Interviewer: How does a nanobody grip a surface made mostly of loops, where greasy side chains sit among charges and backbone groups that would happily stay in water? That is the problem posed by this site on dTDP-4-dehydrorhamnose 3,5-epimerase.

The target sequence is MKITKTPINELIILEPKIFGDDRGYFIESFQEKWFIENISNTKFIQDNESKSSKGVLRGLHFQIPPFEQAKLVRVIEGEVLDVAVDLRKNSKTYGKHYSVILNSTNKKQFFVPRGFAHGFIVLSNTAIFSYKVDNLYSPSHDSGLAWNDEDLKIDWKINSSLIKLSEKDKIQSKFKDFVTPFS

The starting nanobody is QVQLQESGGGLVQPGGSLRLSCAASGDIVELLVTGWYRQAPGHQRELVAVKYSEDISGYTESVKGRFTISRDNARKMVYLQMNSLKPEDTAVYYCNAKVFYREGEEIKRGRYWGQGTQVTVSS

A model of the two together, with the target as the first chain:
Amino acid sequence: MKITKTPINELIILEPKIFGDDRGYFIESFQEKWFIENISNTKFIQDNESKSSKGVLRGLHFQIPPFEQAKLVRVIEGEVLDVAVDLRKNSKTYGKHYSVILNSTNKKQFFVPRGFAHGFIVLSNTAIFSYKVDNLYSPSHDSGLAWNDEDLKIDWKINSSLIKLSEKDKIQSKFKDFVTPFS
Amino acid sequence: QVQLQESGGGLVQPGGSLRLSCAASGDIVELLVTGWYRQAPGHQRELVAVKYSEDISGYTESVKGRFTISRDNARKMVYLQMNSLKPEDTAVYYCNAKVFYREGEEIKRGRYWGQGTQVTVSS
């Protein structure tokens, strides 16, 4: 497992060792003891999976305390741009974002700790997105920030006219009007 | 149909206090993230206070220590207690709430604005 630190503290890229040949591949996509010892004392309790078409953007999402979520994200099929925004009030990188390409070829995983907003956009025709969370979904604690926020200035790599959003993601708050619930 | 209605605005002297109320009507199951925004003439609407949960509230710096947001989820009410009011607090104040509401047999999520209530702080 290769560990790459990002410019934003605690945002970490993981790359599993890929074993295989022209018949296929094998990876150890997650090993709990190794993760706790080397990455974060985070105990993941639920795995989620989605399939989405090109231009679908989901985000920027977070859950309000005490239902914060850390995420370990990977792409099983296809390609996405994955984005995390630092919402920790006392962070040196508060309001900064980091983006990474995740796809089925590079096998990269992105660890996003609690206190970040998260989103992704599908760059391939379809993508199967898989992630682990350390806390359960709580609809009453689900919140977010605008994907197209003028102060965050996230480049989603696709013309905005082609981006497909849920109704919820169209009406999120602006960052200039955001008072973070995270310490 | 979900509607938010503010009340409690008015004219007050500097240093005075007002309490704004926001009544949420409709078939509301639960108030979620709620907040107060304000808009002064010639300015963009800006956040004043947000209530994320019973234990978590946030305030813009200009009102911190002077304003308190609260809510009563049983009565579907949101409040803003405004103390030590200053002339620069003069604005139309708007309630905003995310809610779970019932529409037929479904529970849906929506975000709604009130119509606003005028607060004028003048000597």

Designer: It has to cover the nonpolar patches while giving buried polar groups a partner. Every structure and binding effect here is computed, not measured. Residues are numbered sequentially along each chain, not by an antibody scheme.

Interviewer: With the starting design as the baseline, what does I56L+F100W do?

Designer: The binder's I56, in CDR2, rests against target P65 and P181, and its F100, in CDR3, against P139. The pair is predicted to weaken binding. L56 keeps both prolines and W100 adds a hydrogen bond to target S140, while binder K98 trades target Q172 for the D142 backbone. These contacts don't explain the loss.

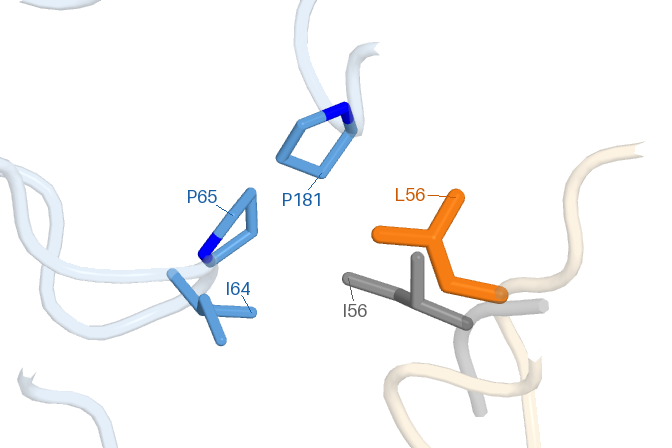
I56L is shown with target I64, P65 and P181, with the old side chain gray, the new one orange and target residues blue. Each close-up shows one of several predicted models, with close polar atoms joined by dashes; only those that persist from model to model count as bonds in the text.

Interviewer: And S53T+R109W+R111K?

Designer: S53 in CDR2 has no steady contact. In CDR3, R109 hydrogen-bonds to target Y137 and pairs with D142, but lies against the like-charged K168. R111 touches target I171 and bonds to its backbone. Predicted binding is essentially unchanged, so the baseline stays. W109 keeps only the K168 contact, while T53 and K111 just graze the target. Relief from repulsion may offset the lost polar bonds.

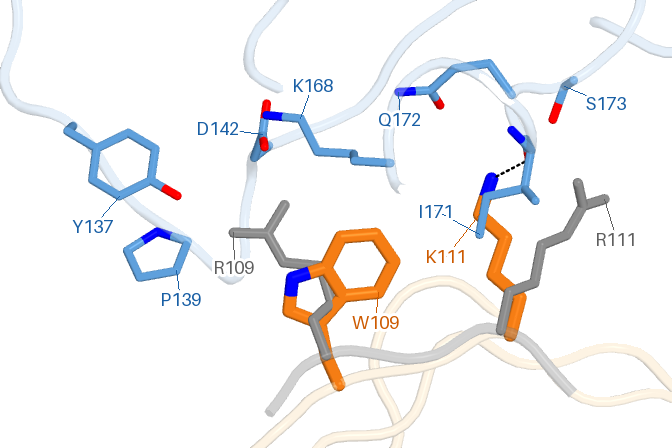
R109W and R111K are shown with target Y137, P139, D142, K168, I171, Q172 and S173.

Interviewer: What about V33I+V50L+R111S?

Designer: V33 in CDR1 brushes target I64 and S143, V50 in CDR2 brushes V179, and R111 holds I171. This candidate is predicted to weaken binding. I33 sits more firmly against I64 and L50 gains nothing, while S111 loses steady contact. Serine is probably too short to reach I171.

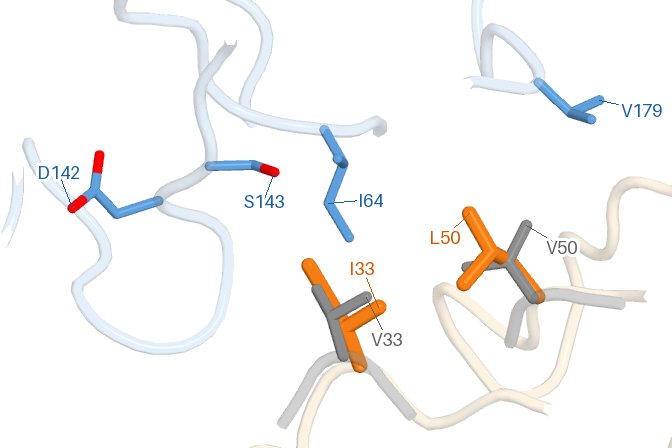
V33I and V50L are shown with target I64, D142, S143 and V179.

Interviewer: How does I56R+F100K fare?

Designer: Both original residues lie against target prolines. The replacements are predicted to weaken binding sharply, and no reliable complex emerges, so new contacts can't be read. Proline rings offer a positive charge little compensation for leaving water, which may be the trouble.

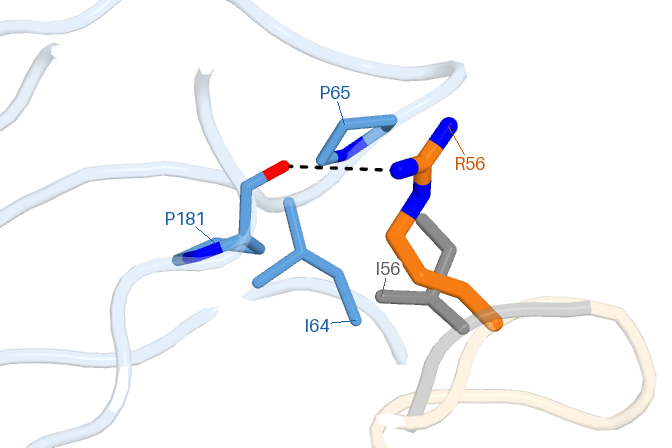
I56R is shown with target I64, P65 and P181.

Interviewer: Take L32S+I107T+R111K.

Designer: L32 in CDR1 touches target S140, I107 in CDR3 has no steady partner, and R111 holds I171. Together these are predicted to strengthen binding, and this becomes the baseline. S32 still meets S140, T107 stays free, and K111 touches I171 without the backbone bond. Binder K98 switches from Q172 to the backbone of target P139 and D142, and R109 loses both its salt bridge and its unfavorable approach to K168. A small polar residue may suit S140 better, but no single replacement can take the credit.

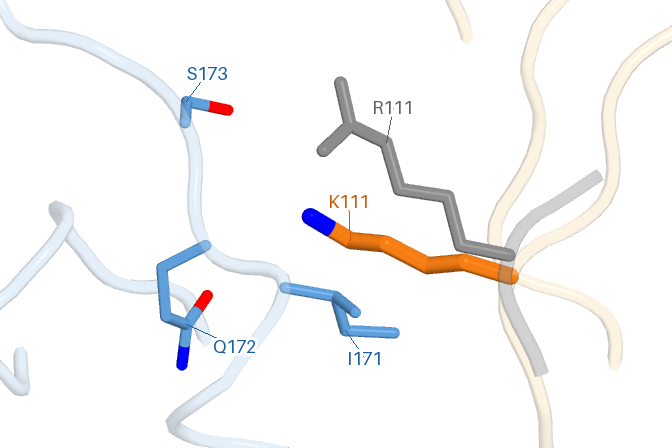
R111K is shown with target I171, Q172 and S173.

Interviewer: What happens with Y52F+Y59R, both in CDR2?

Designer: Y52 lies against target I64 and P181 and hydrogen-bonds to the V179 backbone, while Y59 only skims V179. The prediction is much weaker binding, with no trustworthy arrangement of the two proteins. Phenylalanine lacks the hydroxyl that presumably makes that bond, though the new charge at 59 could also matter.

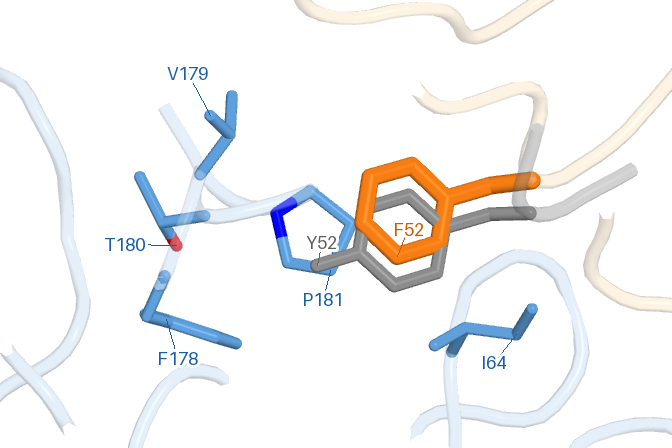
Y52F is shown with target I64, F178, V179, T180 and P181.

Interviewer: And S32D+R109Y?

Designer: S32 touches target S140, and R109 now bonds only to Y137. This pair is predicted to weaken binding greatly, and the model cannot place the nanobody with confidence. Aspartate may be costly to bury on a stretch that also carries target D142, but the tyrosine's part is unknown.

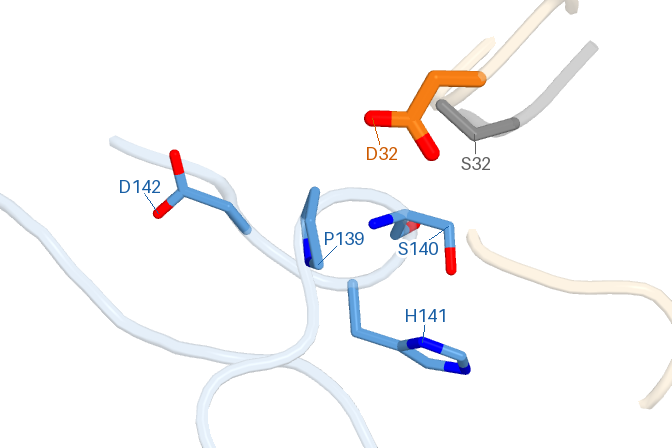
S32D is shown with target P139, S140, H141 and D142.

Interviewer: What of S32T+I56V+K111R?

Designer: S32 meets target S140, I56 spans P65 and P181, and K111 touches I171. Binding is predicted to weaken. T32 keeps its contact and R111 regains the backbone bond, but V56 no longer reaches P65. Binder R109 also returns to target D142 and K168. The shorter side chain at 56 plausibly leaves the proline patch underfilled.

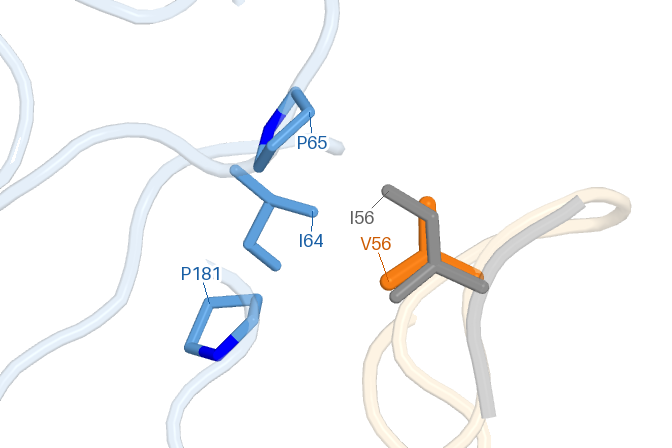
I56V is shown with target I64, P65 and P181.

Interviewer: How about Y101K+K111R?

Designer: Y101 in CDR3 has no lasting contact, and K111 leans on target I171. These too are predicted to weaken binding. K101 finds no partner, and R111 only grazes I171 and S173. Binder S32 swaps close packing for a bond to the S140 backbone, K98 loses P139, and R109 again sits by D142 and K168. Lysine may fit position 111 better, although the extra charge at 101 clouds the comparison.

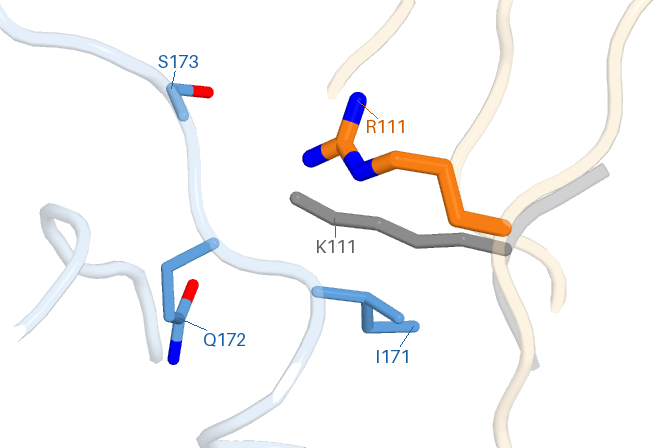
K111R is shown with target I171, Q172 and S173.

Interviewer: Consider V33T+K108E+R109W.

Designer: V33 brushes target I64 and S140, K108 in CDR3 has no steady partner, and R109 bonds to Y137. The combination is predicted to strengthen binding and is carried forward as the baseline. W109 lies against target K168, E108 comes just within reach of it, and T33 skims I64. Binder S32 and K111 gain bonds to the backbone of S140 and I171, respectively. An aromatic face and a nearby acid probably suit a target lysine better than two positive residues do. Still, R109W appeared earlier in a neutral candidate, so context matters.

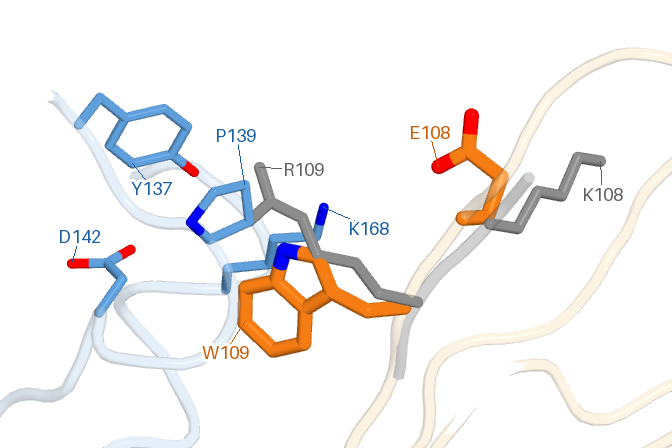
R109W and K108E are shown with target Y137, P139, D142 and K168.

Interviewer: What does S32T+Y59F do?

Designer: S32 now both touches target S140 and bonds to its backbone, while Y59 skims V179. A large weakening of binding is predicted. T32 loses the bond, and F59 still only skims. Elsewhere, the binder's Y37 loses D177, K98 loses P139, and W109 leaves K168 for S173, while E108 meets I171. Threonine's extra methyl may shift the fit, though the missing hydroxyl at 59 could contribute.

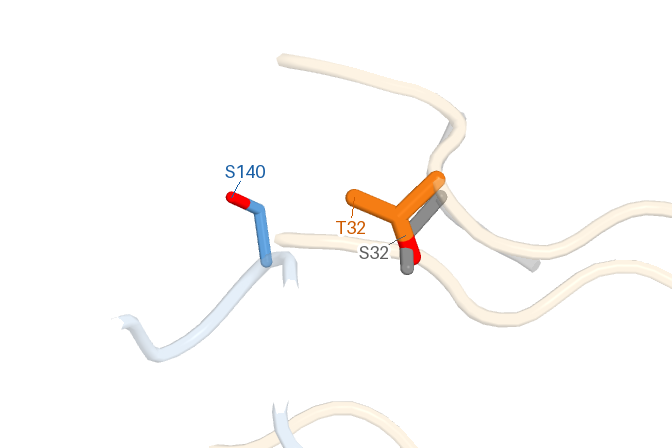
S32T is shown with target S140.

Interviewer: And S32L+K111S?

Designer: S32 has its hold on target S140, and K111 lies along I171, bonding to its backbone and to Q172. The changes are predicted to weaken binding substantially. L32 touches S140 without the hydrogen bond, and S111 has no steady contact. As before, serine at 111 seems unable to span the gap.

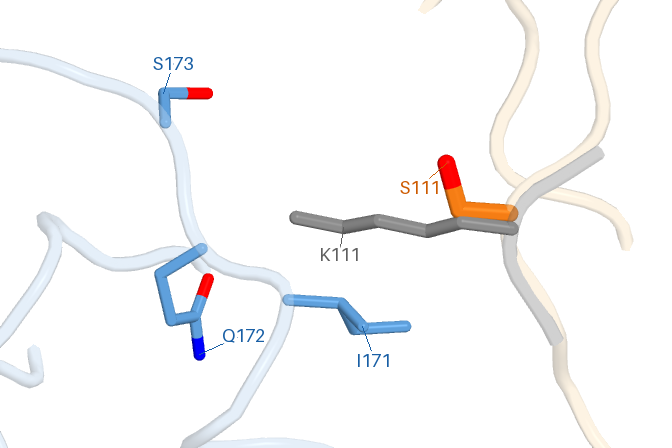
K111S is shown with target I171, Q172 and S173.

Interviewer: What about Y52H+F100Y?

Designer: Y52 bridges target I64, P181 and the V179 backbone, and F100 covers P139 and S140. Predicted binding weakens drastically, with no dependable complex to inspect. Histidine can hydrogen-bond but is shorter and more polar than tyrosine, so it may fail at both jobs. The added hydroxyl at 100 might also be unwelcome.

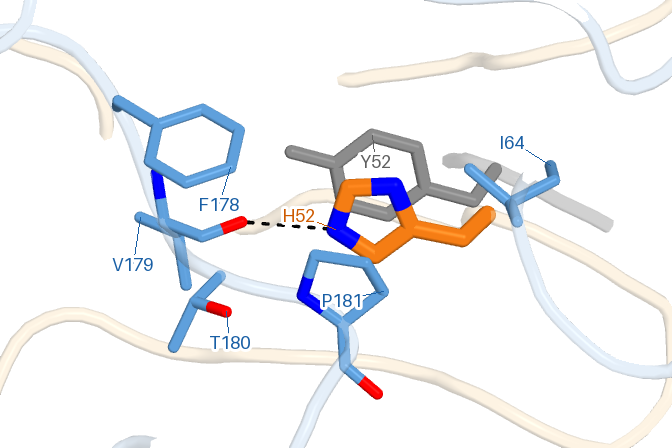
Y52H is shown with target I64, F178, V179, T180 and P181.

Interviewer: How does S32K+I56T+W109F turn out?

Designer: The old residues contact target S140, the P65 and P181 pair, and K168, respectively. This candidate is predicted to weaken binding severely, and its placement is too uncertain to interpret. A long charged residue at 32, a polar one by the prolines and a smaller ring at 109 could each contribute.

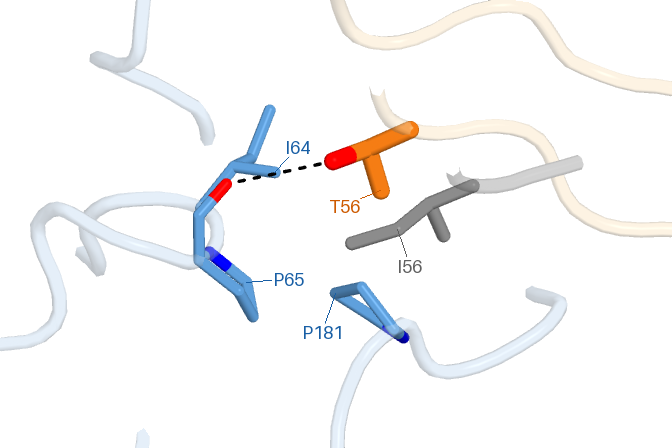
I56T is shown with target I64, P65 and P181.

Interviewer: Take L31M+S53T.

Designer: Neither L31 in CDR1 nor S53 touches the target steadily. The pair is predicted to strengthen binding, making it the new baseline. M31 stays out of contact, T53 lightly meets target I64, P65 and H141, and binder S32 loses its backbone bond. Threonine may fill a little space, but S53T was also in the neutral candidate, and the contacts don't really explain the gain.

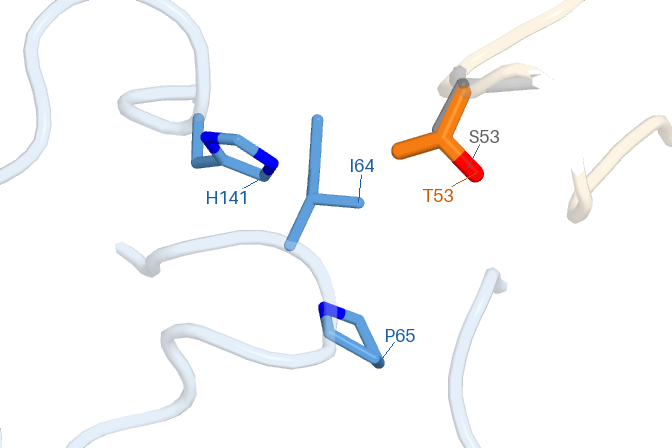
S53T is shown with target I64, P65 and H141.

Interviewer: And T33V+W109R?

Designer: T33 skims target I64, and W109 lies against K168. Restoring the original residues is predicted to weaken binding. V33 brushes I64 and S140, and R109 regains Y137 but leaves K168. Binder Y37 loses D177, and K111 loses Q172. Since E108 remains, this suggests that T33, W109 or both contribute beyond the acid.

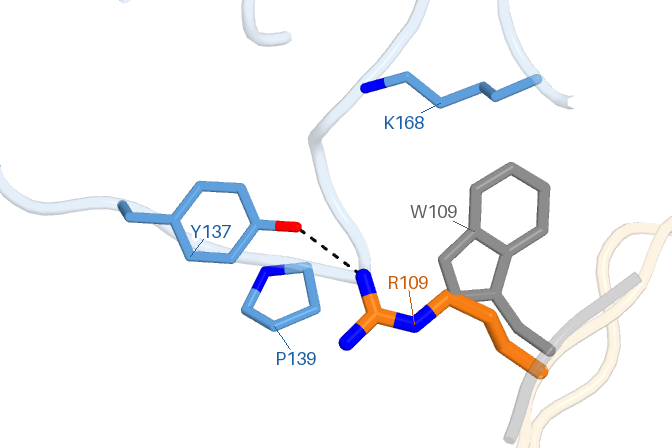
W109R is shown with target Y137, P139 and K168.

Interviewer: Which design comes out best overall?

Designer: The one carrying L31M+L32S+V33T+S53T+I107T+K108E+R109W+R111K. It is predicted to bind far more strongly than the start, with a confidently modelled interface.

Its sequence is QVQLQESGGGLVQPGGSLRLSCAASGDIVEMSTTGWYRQAPGHQRELVAVKYTEDISGYTESVKGRFTISRDNARKMVYLQMNSLKPEDTAVYYCNAKVFYREGEETEWGKYWGQGTQVTVSS

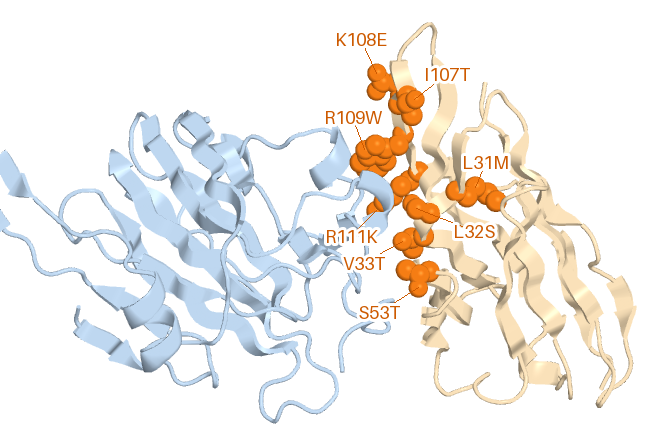
The whole final complex is shown with the target pale blue, the binder pale orange and side chains that differ from the start as orange spheres.

Interviewer: So what does this target want from a binder?

Designer: The predictions favor tyrosine at binder position 52, covering target I64 and P181 while bonding to the V179 backbone, and isoleucine at 56, spanning P65 and P181. Around target P139, S140 and D142, they favor a small serine at 32, phenylalanine at 100, and K98 bonding to backbone. Target K168 appears to suit tryptophan at 109, perhaps helped by E108, while I171 and Q172 suit a long lysine at 111. The binder's framework residues Y37 and L47 hold target D177, though neither is varied here.

They disfavor charged or shorter residues against the prolines, charge or extra bulk at 32, losing the tyrosine at 52, and serine at 111. Because the replacements come in groups, each of these preferences is an inference.